Mutating a minibinder against a cupin domain

The target is a cupin type-2 domain-containing protein from Myxococcota.

Target sequence: MAPPGTATVALLAQGNNAFVARLEMDAGAAVPEHADADEEYIVVLEGRGVITIDGVQTEIGPGSTVFMPAGATVSYQNGDAPMIALQIFAGPASAAKYERWTPIEE

Starting binder: GSSAFVFDLFDLSMSAAEFVSLLSFSLRAMRDEGIKLSSDDFIRLFAYFLAELAETGEEYTLDEKKERFRGRLPEFREWVRRRQ

Predicted starting complex, target first:
Amino acid sequence: MAPPGTATVALLAQGNNAFVARLEMDAGAAVPEHADADEEYIVVLEGRGVITIDGVQTEIGPGSTVFMPAGATVSYQNGDAPMIALQIFAGPASAAKYERWTPIEE
Amino acid sequence: GSSAFVFDLFDLSMSAAEFVSLLSFSLRAMRDEGIKLSSDDFIRLFAYFLAELAETGEEYTLDEKKERFRGRLPEFREWVRRRQ
Repeated sequence: MAPPGTATVALLAQGNNAFVARLEMDAGAAVPEHADADEEYIVVLEGRGVITIDGVQTEIGPGSTVFMPAGATVSYQNGDAPMIALQIFAGPASAAKYERWTPIEE
Repeated sequence: GSSAFVFDLFDLSMSAAEFVSLLSFSLRAMRDEGIKLSSDDFIRLFAYFLAELAETGEEYTLDEKKERFRGRLPEFREWVRRRQ
């Protein structure tokens, strides 16, 4: 569970087995160690930070594409500026995770 | 009353891996051409490009989609220039 007020996620699209979200993280924010059942891709549009995948640390920044295999242990430490990235989740758990999201109508 | 939003910004007819490949290619192509956009303007431009591809009704391979994005770089550069 990410700490409150450290990240903002907006759902941009949902397909049969994948969805795309816009992730924004405050400067200095961190995502604690976790693992998801689904594959995840992150494409960094702006900002920089250090991602740890299965114990291996990698610096990421604008233009970086990161792949996290299903079940990988992941954590992230954002740098000194806000980060904006696109997240692409793939797999059956991704679709189920957001099934309760519906478009606001009126 | 309140406004309604539909989450249908991107065409997801391709696999996640193919989508990411096209997205990464497009971002790199824009950067290599020196076309500077905010993150949100890039997201909108990429979504527009995918919507136009879908509207053609044609089935494109991943490589064809990449080449079509590359072919529109002069148009994208002019669009950015006019907004400055």

All structures and binding effects here are computed predictions, not experimental measurements.

1. Problem: What happens when the binder's second helix changes from D to G at position 40? Solution: Predicted affinity falls sharply. D40 forms a salt bridge with target R22, and the mutant has no reliably modelled binding position. Glycine removes the charge and tends to loosen helices, so either effect could be responsible. The starting design remains the current lead.

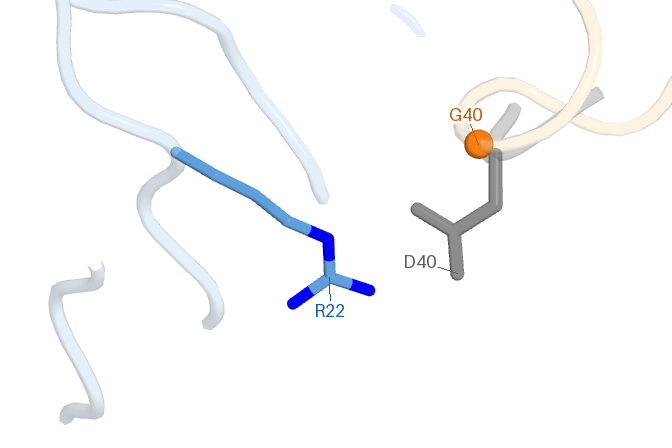
D to G at position 40 near target R22, with the mutant overlaid on the earlier complex (old side chain gray, new orange, target residues blue). Each close-up shows one of several predicted models, with close polar atoms joined by dashes; the text counts only contacts that most of the models share.

2. Problem: How does L to I at position 27, in the first helix, compare? Solution: Predicted affinity is essentially unchanged. Both residues rest against target L45, and their equal size and similar hydrophobicity probably make them interchangeable. The current lead keeps L27.

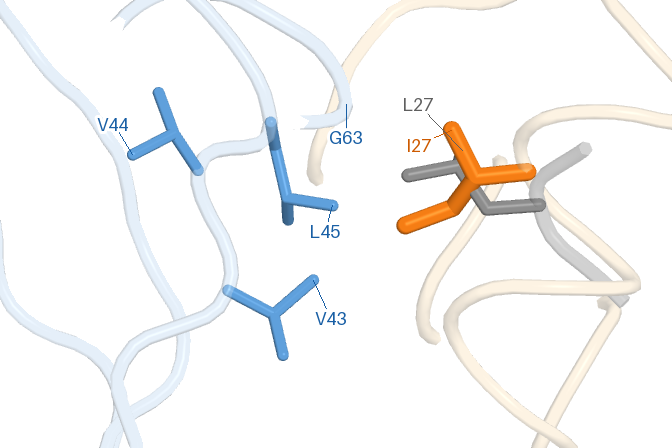
L to I at position 27, with target V43, V44, L45 and G63.

3. Problem: What follows from L to D at position 12, in the binder's opening loop? Solution: Predicted affinity holds about level. Leucine lies along target A13, Q14 and G15, whereas aspartate only grazes target N16. The binder shifts, and its S39 gains packing and a backbone hydrogen bond with target E46, which may offset the loss. The mutation is not kept.

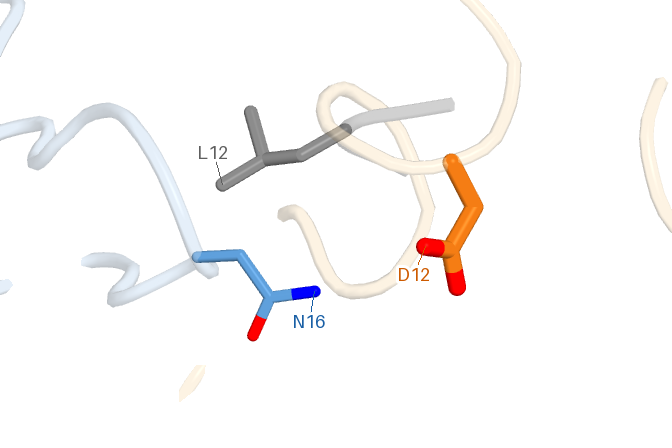
L to D at position 12 near target N16, with the old binder overlaid on the new complex.

4. Problem: What about A to V at position 4, in the same loop? Solution: There is little change in predicted affinity. Alanine contacts target I104 and E105, while valine just brushes target V9, A10 and L11. This end of the binder seems to contribute little in either place, and A4 stays.

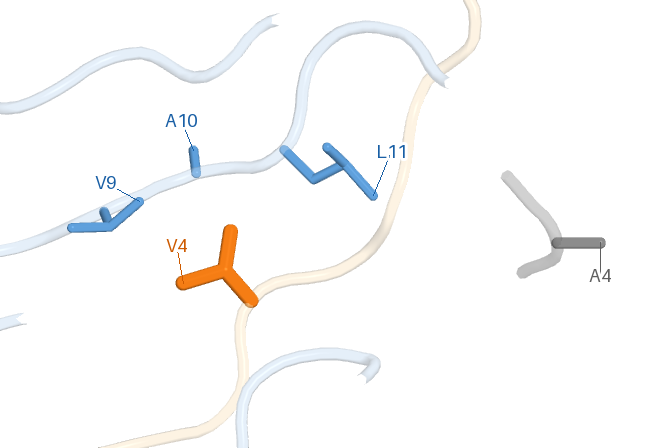
A to V at position 4 near target V9, A10 and L11, with the old binder overlaid on the new complex.

5. Problem: How does the first helix respond to F to L at position 19? Solution: Predicted affinity is lower. Phenylalanine reaches target V20 and I88, but leucine reaches only I88. Binder A16 gains packing against target Y41, while binder S24 loses its hydrogen bond to target T65. The ring probably fits this hydrophobic patch better, and F19 is retained.

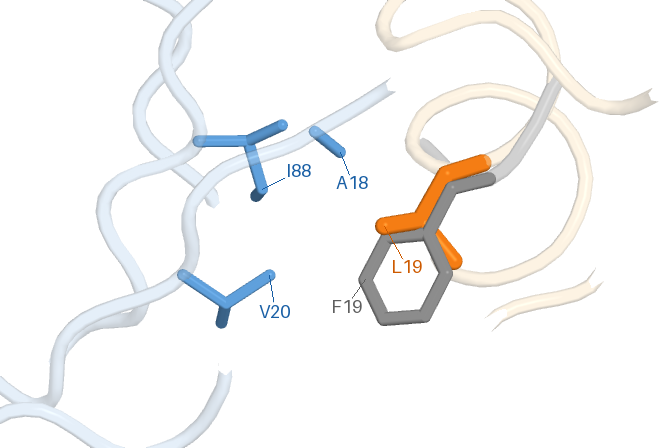
F to L at position 19, with target A18, V20 and I88.

6. Problem: What does R to T at position 31, in the first helix, do? Solution: Predicted affinity falls. Arginine only skims target P62 and G63, and threonine makes no lasting contact. So small a loss hardly explains the result, although threonine's weaker preference for helices might contribute. R31 stays.

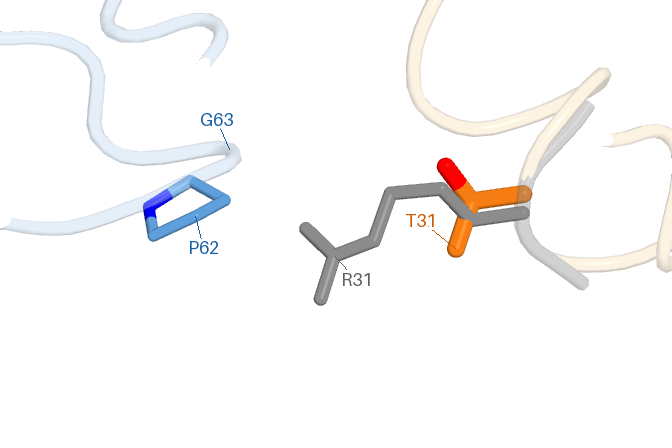
R to T at position 31, with target P62 and G63.

7. Problem: What comes of S to V at position 3, in the opening loop? Solution: Predicted affinity stays about the same. Serine's faint contacts with target I104 and E106 disappear, and binder R31 settles against target P62. Valine finds no consistent partner, so its hydrophobicity apparently goes unused. The current lead is unchanged.

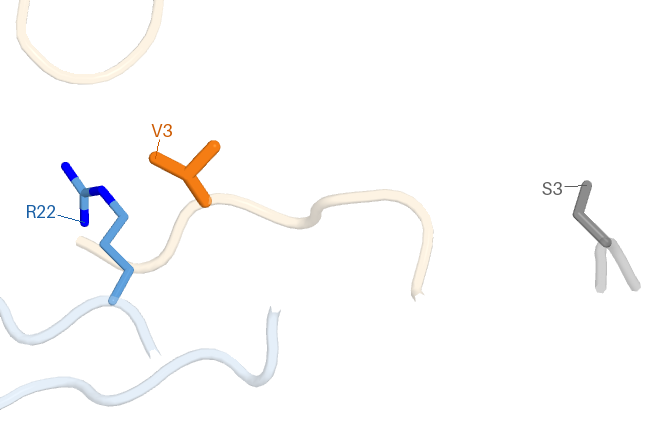
S to V at position 3 and target R22, with the old binder overlaid on the new complex.

8. Problem: How does I to Y at position 43, in the second helix, fare? Solution: Predicted affinity is much lower. Isoleucine nestles against target R22, L45 and L86, while the mutant cannot be placed with confidence. A long ring with a polar tip probably overfills this largely hydrophobic space. I43 is kept.

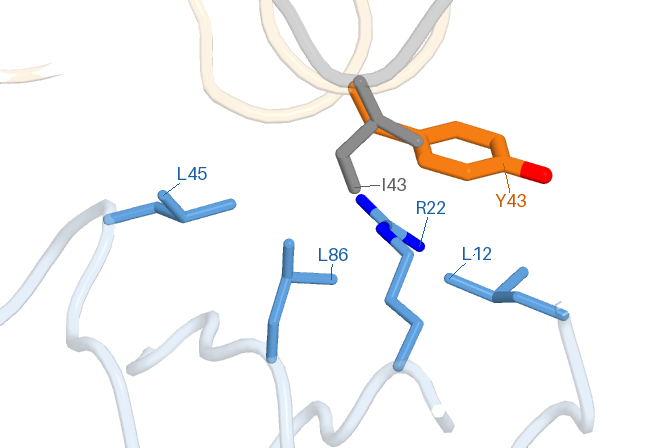
I to Y at position 43, with target L12, R22, L45 and L86.

9. Problem: What is the effect of V to E at position 20, in the first helix? Solution: Predicted affinity falls steeply. Valine sits against target Y41 and I88, and with glutamate no dependable complex emerges. The likely cost is pulling a charged group out of water onto a hydrophobic surface. The binder keeps its valine.

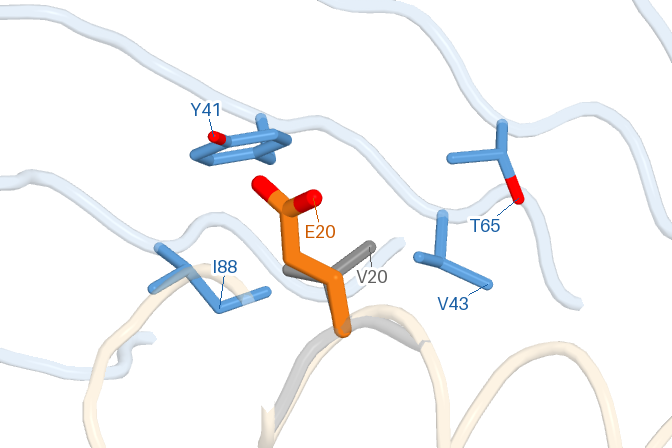
V to E at position 20 near target Y41, V43, T65 and I88, with the mutant overlaid on the earlier complex.

10. Problem: What happens with S to Y at position 39, in the second helix? Solution: The mutant has far lower predicted affinity. Serine fits against target L45 and I84 and hydrogen bonds to target E46. With tyrosine the binding arrangement is uncertain, plausibly because the ring has no room. The mutation is dropped.

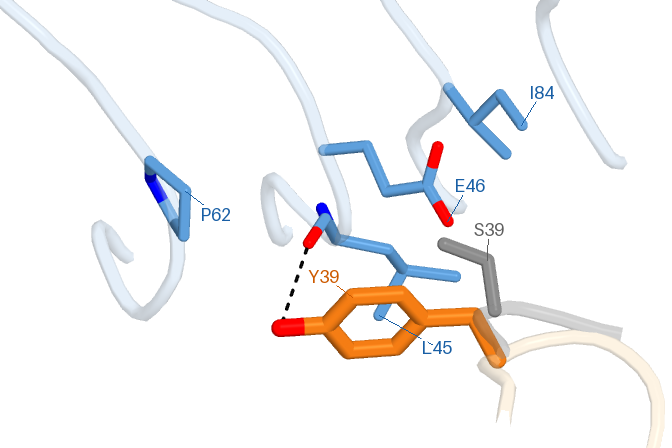
S to Y at position 39, with target L45, E46, P62 and I84.

11. Problem: How does the opening loop take L to F at position 9? Solution: Predicted affinity is lower. Leucine lies against target L12, and the two share a backbone-to-backbone hydrogen bond. Phenylalanine contacts target A13 instead, suggesting that the larger side chain pulls the loop out of that pairing. L9 remains.

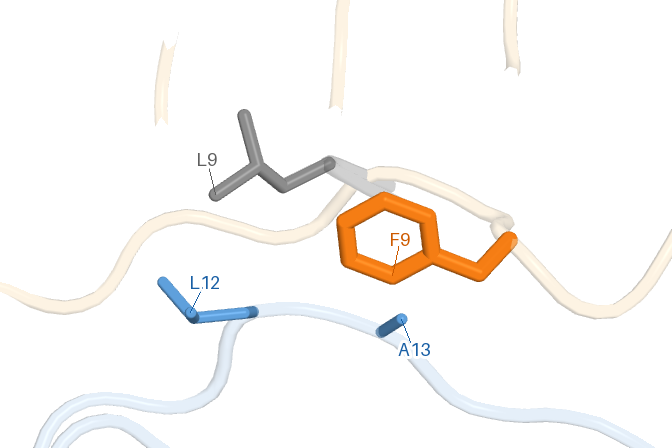
L to F at position 9 near target L12 and A13, with the old binder overlaid on the new complex.

12. Problem: What results from L to Y at position 23, in the first helix? Solution: Predicted affinity falls a long way. Leucine meets target V43 and L86, both hydrophobic strand residues, and the mutant yields no trustworthy complex. Tyrosine's bulk, its hydroxyl or both may be unsuitable here. L23 stays.

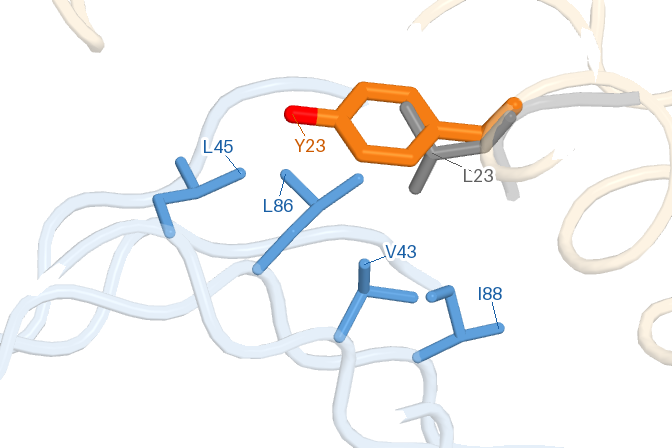
L to Y at position 23, with target V43, L45, L86 and I88.

13. Problem: Back in the first helix, what does F to W at position 19 do? Solution: Predicted affinity is much lower. Phenylalanine spans target V20 and I88, but the tryptophan mutant has no convincing placement. Taken with the leucine mutant, this suggests a space closely matched to a single ring. F19 is again retained.

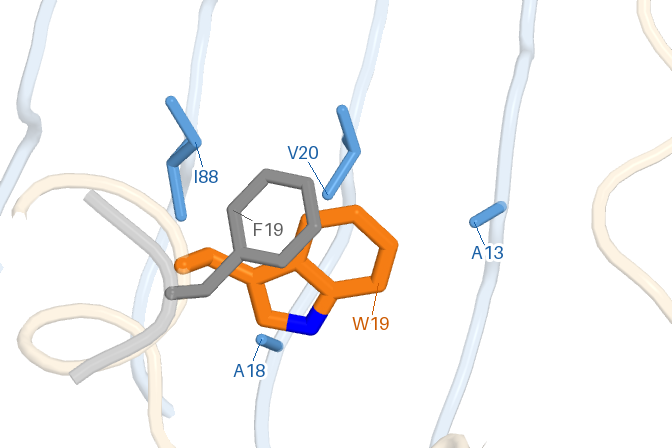
F to W at position 19, with target A13, A18, V20 and I88.

14. Problem: How does L to F at position 27, in the same helix, compare? Solution: Predicted affinity rises. Phenylalanine keeps the contact with target L45 and extends to target P62 and G63. Binder R28 gains a hydrogen bond to the G63 backbone, although binder S24 loses its bond to target T65. The ring probably covers surface beyond the reach of leucine or isoleucine. This mutant becomes the current lead.

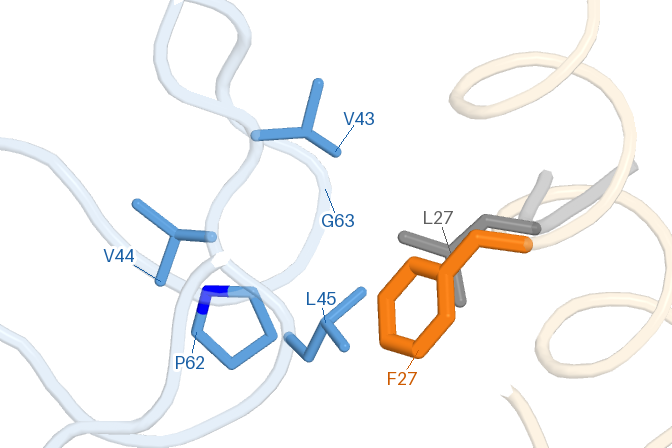
L to F at position 27, with target V43, V44, L45, P62 and G63.

15. Problem: With F27 in place, what follows from F to L at position 42, in the second helix? Solution: Predicted affinity falls sharply. Phenylalanine presses against target L45, and the leucine mutant cannot be positioned reliably. The smaller residue may leave a gap at the interface or between the binder's own helices. F42 is kept.

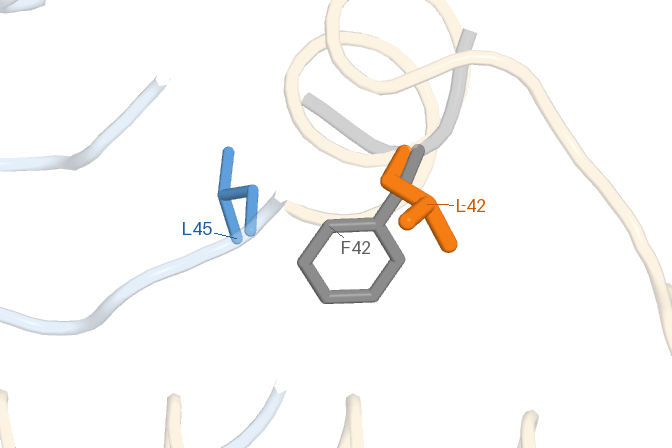
F to L at position 42, with target L45.

16. Problem: What about S to A at position 39, in that helix? Solution: Predicted affinity is higher. Alanine keeps serine's contacts with target L45 and I84, adds packing against target E46, and hydrogen bonds to E46 through backbone. The gain comes despite binder R31 approaching the similarly positive target R48. Given the tyrosine result, this spot seems to suit a small nonpolar residue, and alanine also favors helices. The mutant, carrying F27 and A39, becomes the current lead.

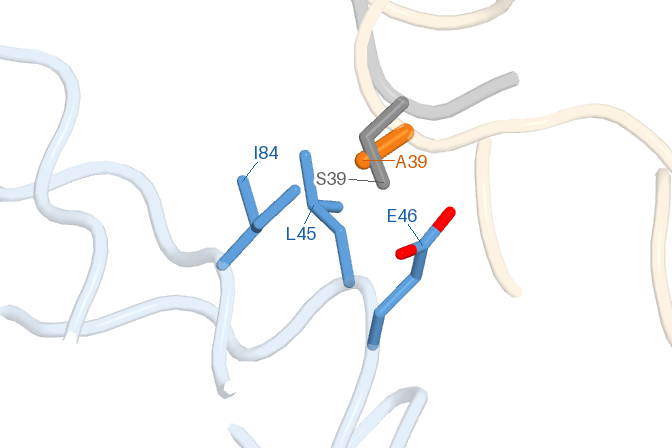
S to A at position 39, with target L45, E46 and I84.

17. Problem: What does A to G at position 16, in the first helix, do? Solution: Predicted affinity falls. Alanine lightly touches target N17, A18, Y41, I88 and A90, while glycine grazes only A18 and I88. Elsewhere, binder L9 loses its backbone bond to target L12, binder L12 leaves target V20, and binder R28 no longer rests on target G63. Added flexibility may unsettle the wider interface. A16 stays.

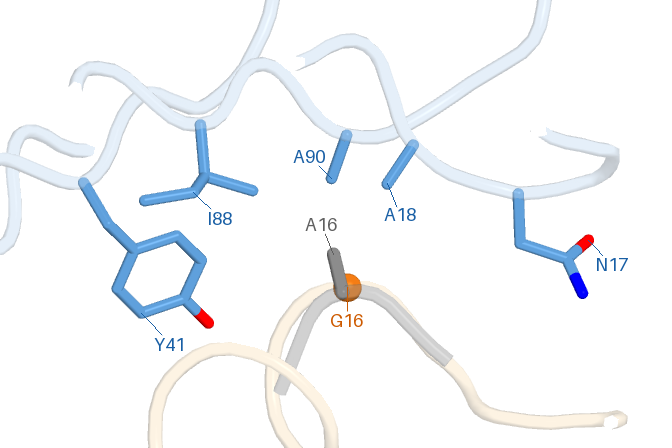
A to G at position 16, with target N17, A18, Y41, I88 and A90.

The best design is mutant 16, which combines L to F at position 27 with S to A at position 39. Its predicted affinity is far higher than that of the starting binder, and its confidently modelled interface again includes the hydrogen bond from binder S24 to target T65.

Final binder: GSSAFVFDLFDLSMSAAEFVSLLSFSFRAMRDEGIKLSADDFIRLFAYFLAELAETGEEYTLDEKKERFRGRLPEFREWVRRRQ

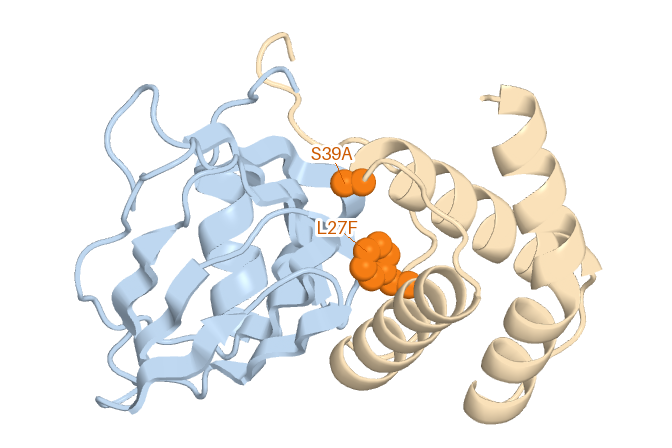
The whole final complex, with the target pale blue, the binder pale orange and the side chains that differ from the start as orange spheres.

What does this target want from a binder? The predictions favor closely fitted hydrophobic side chains over its strand residues V20, Y41, V43, L45, I84, L86 and I88. On the binder, that means phenylalanine at positions 19, 27 and 42, aliphatic V20, L23 and I43, and a small alanine at 39.

Around this core, the predictions favor an acidic D40 facing target R22, binder L9 paired with target L12, and keeping binder A16 and R31. Binder positions 3, 4 and 12 tolerate the mutations tried. The changes to avoid are tyrosine at 23, 39 or 43, tryptophan at 19, leucine at 19 or 42, phenylalanine at 9, glutamate at 20, threonine at 31, and glycine at the helical positions 16 and 40.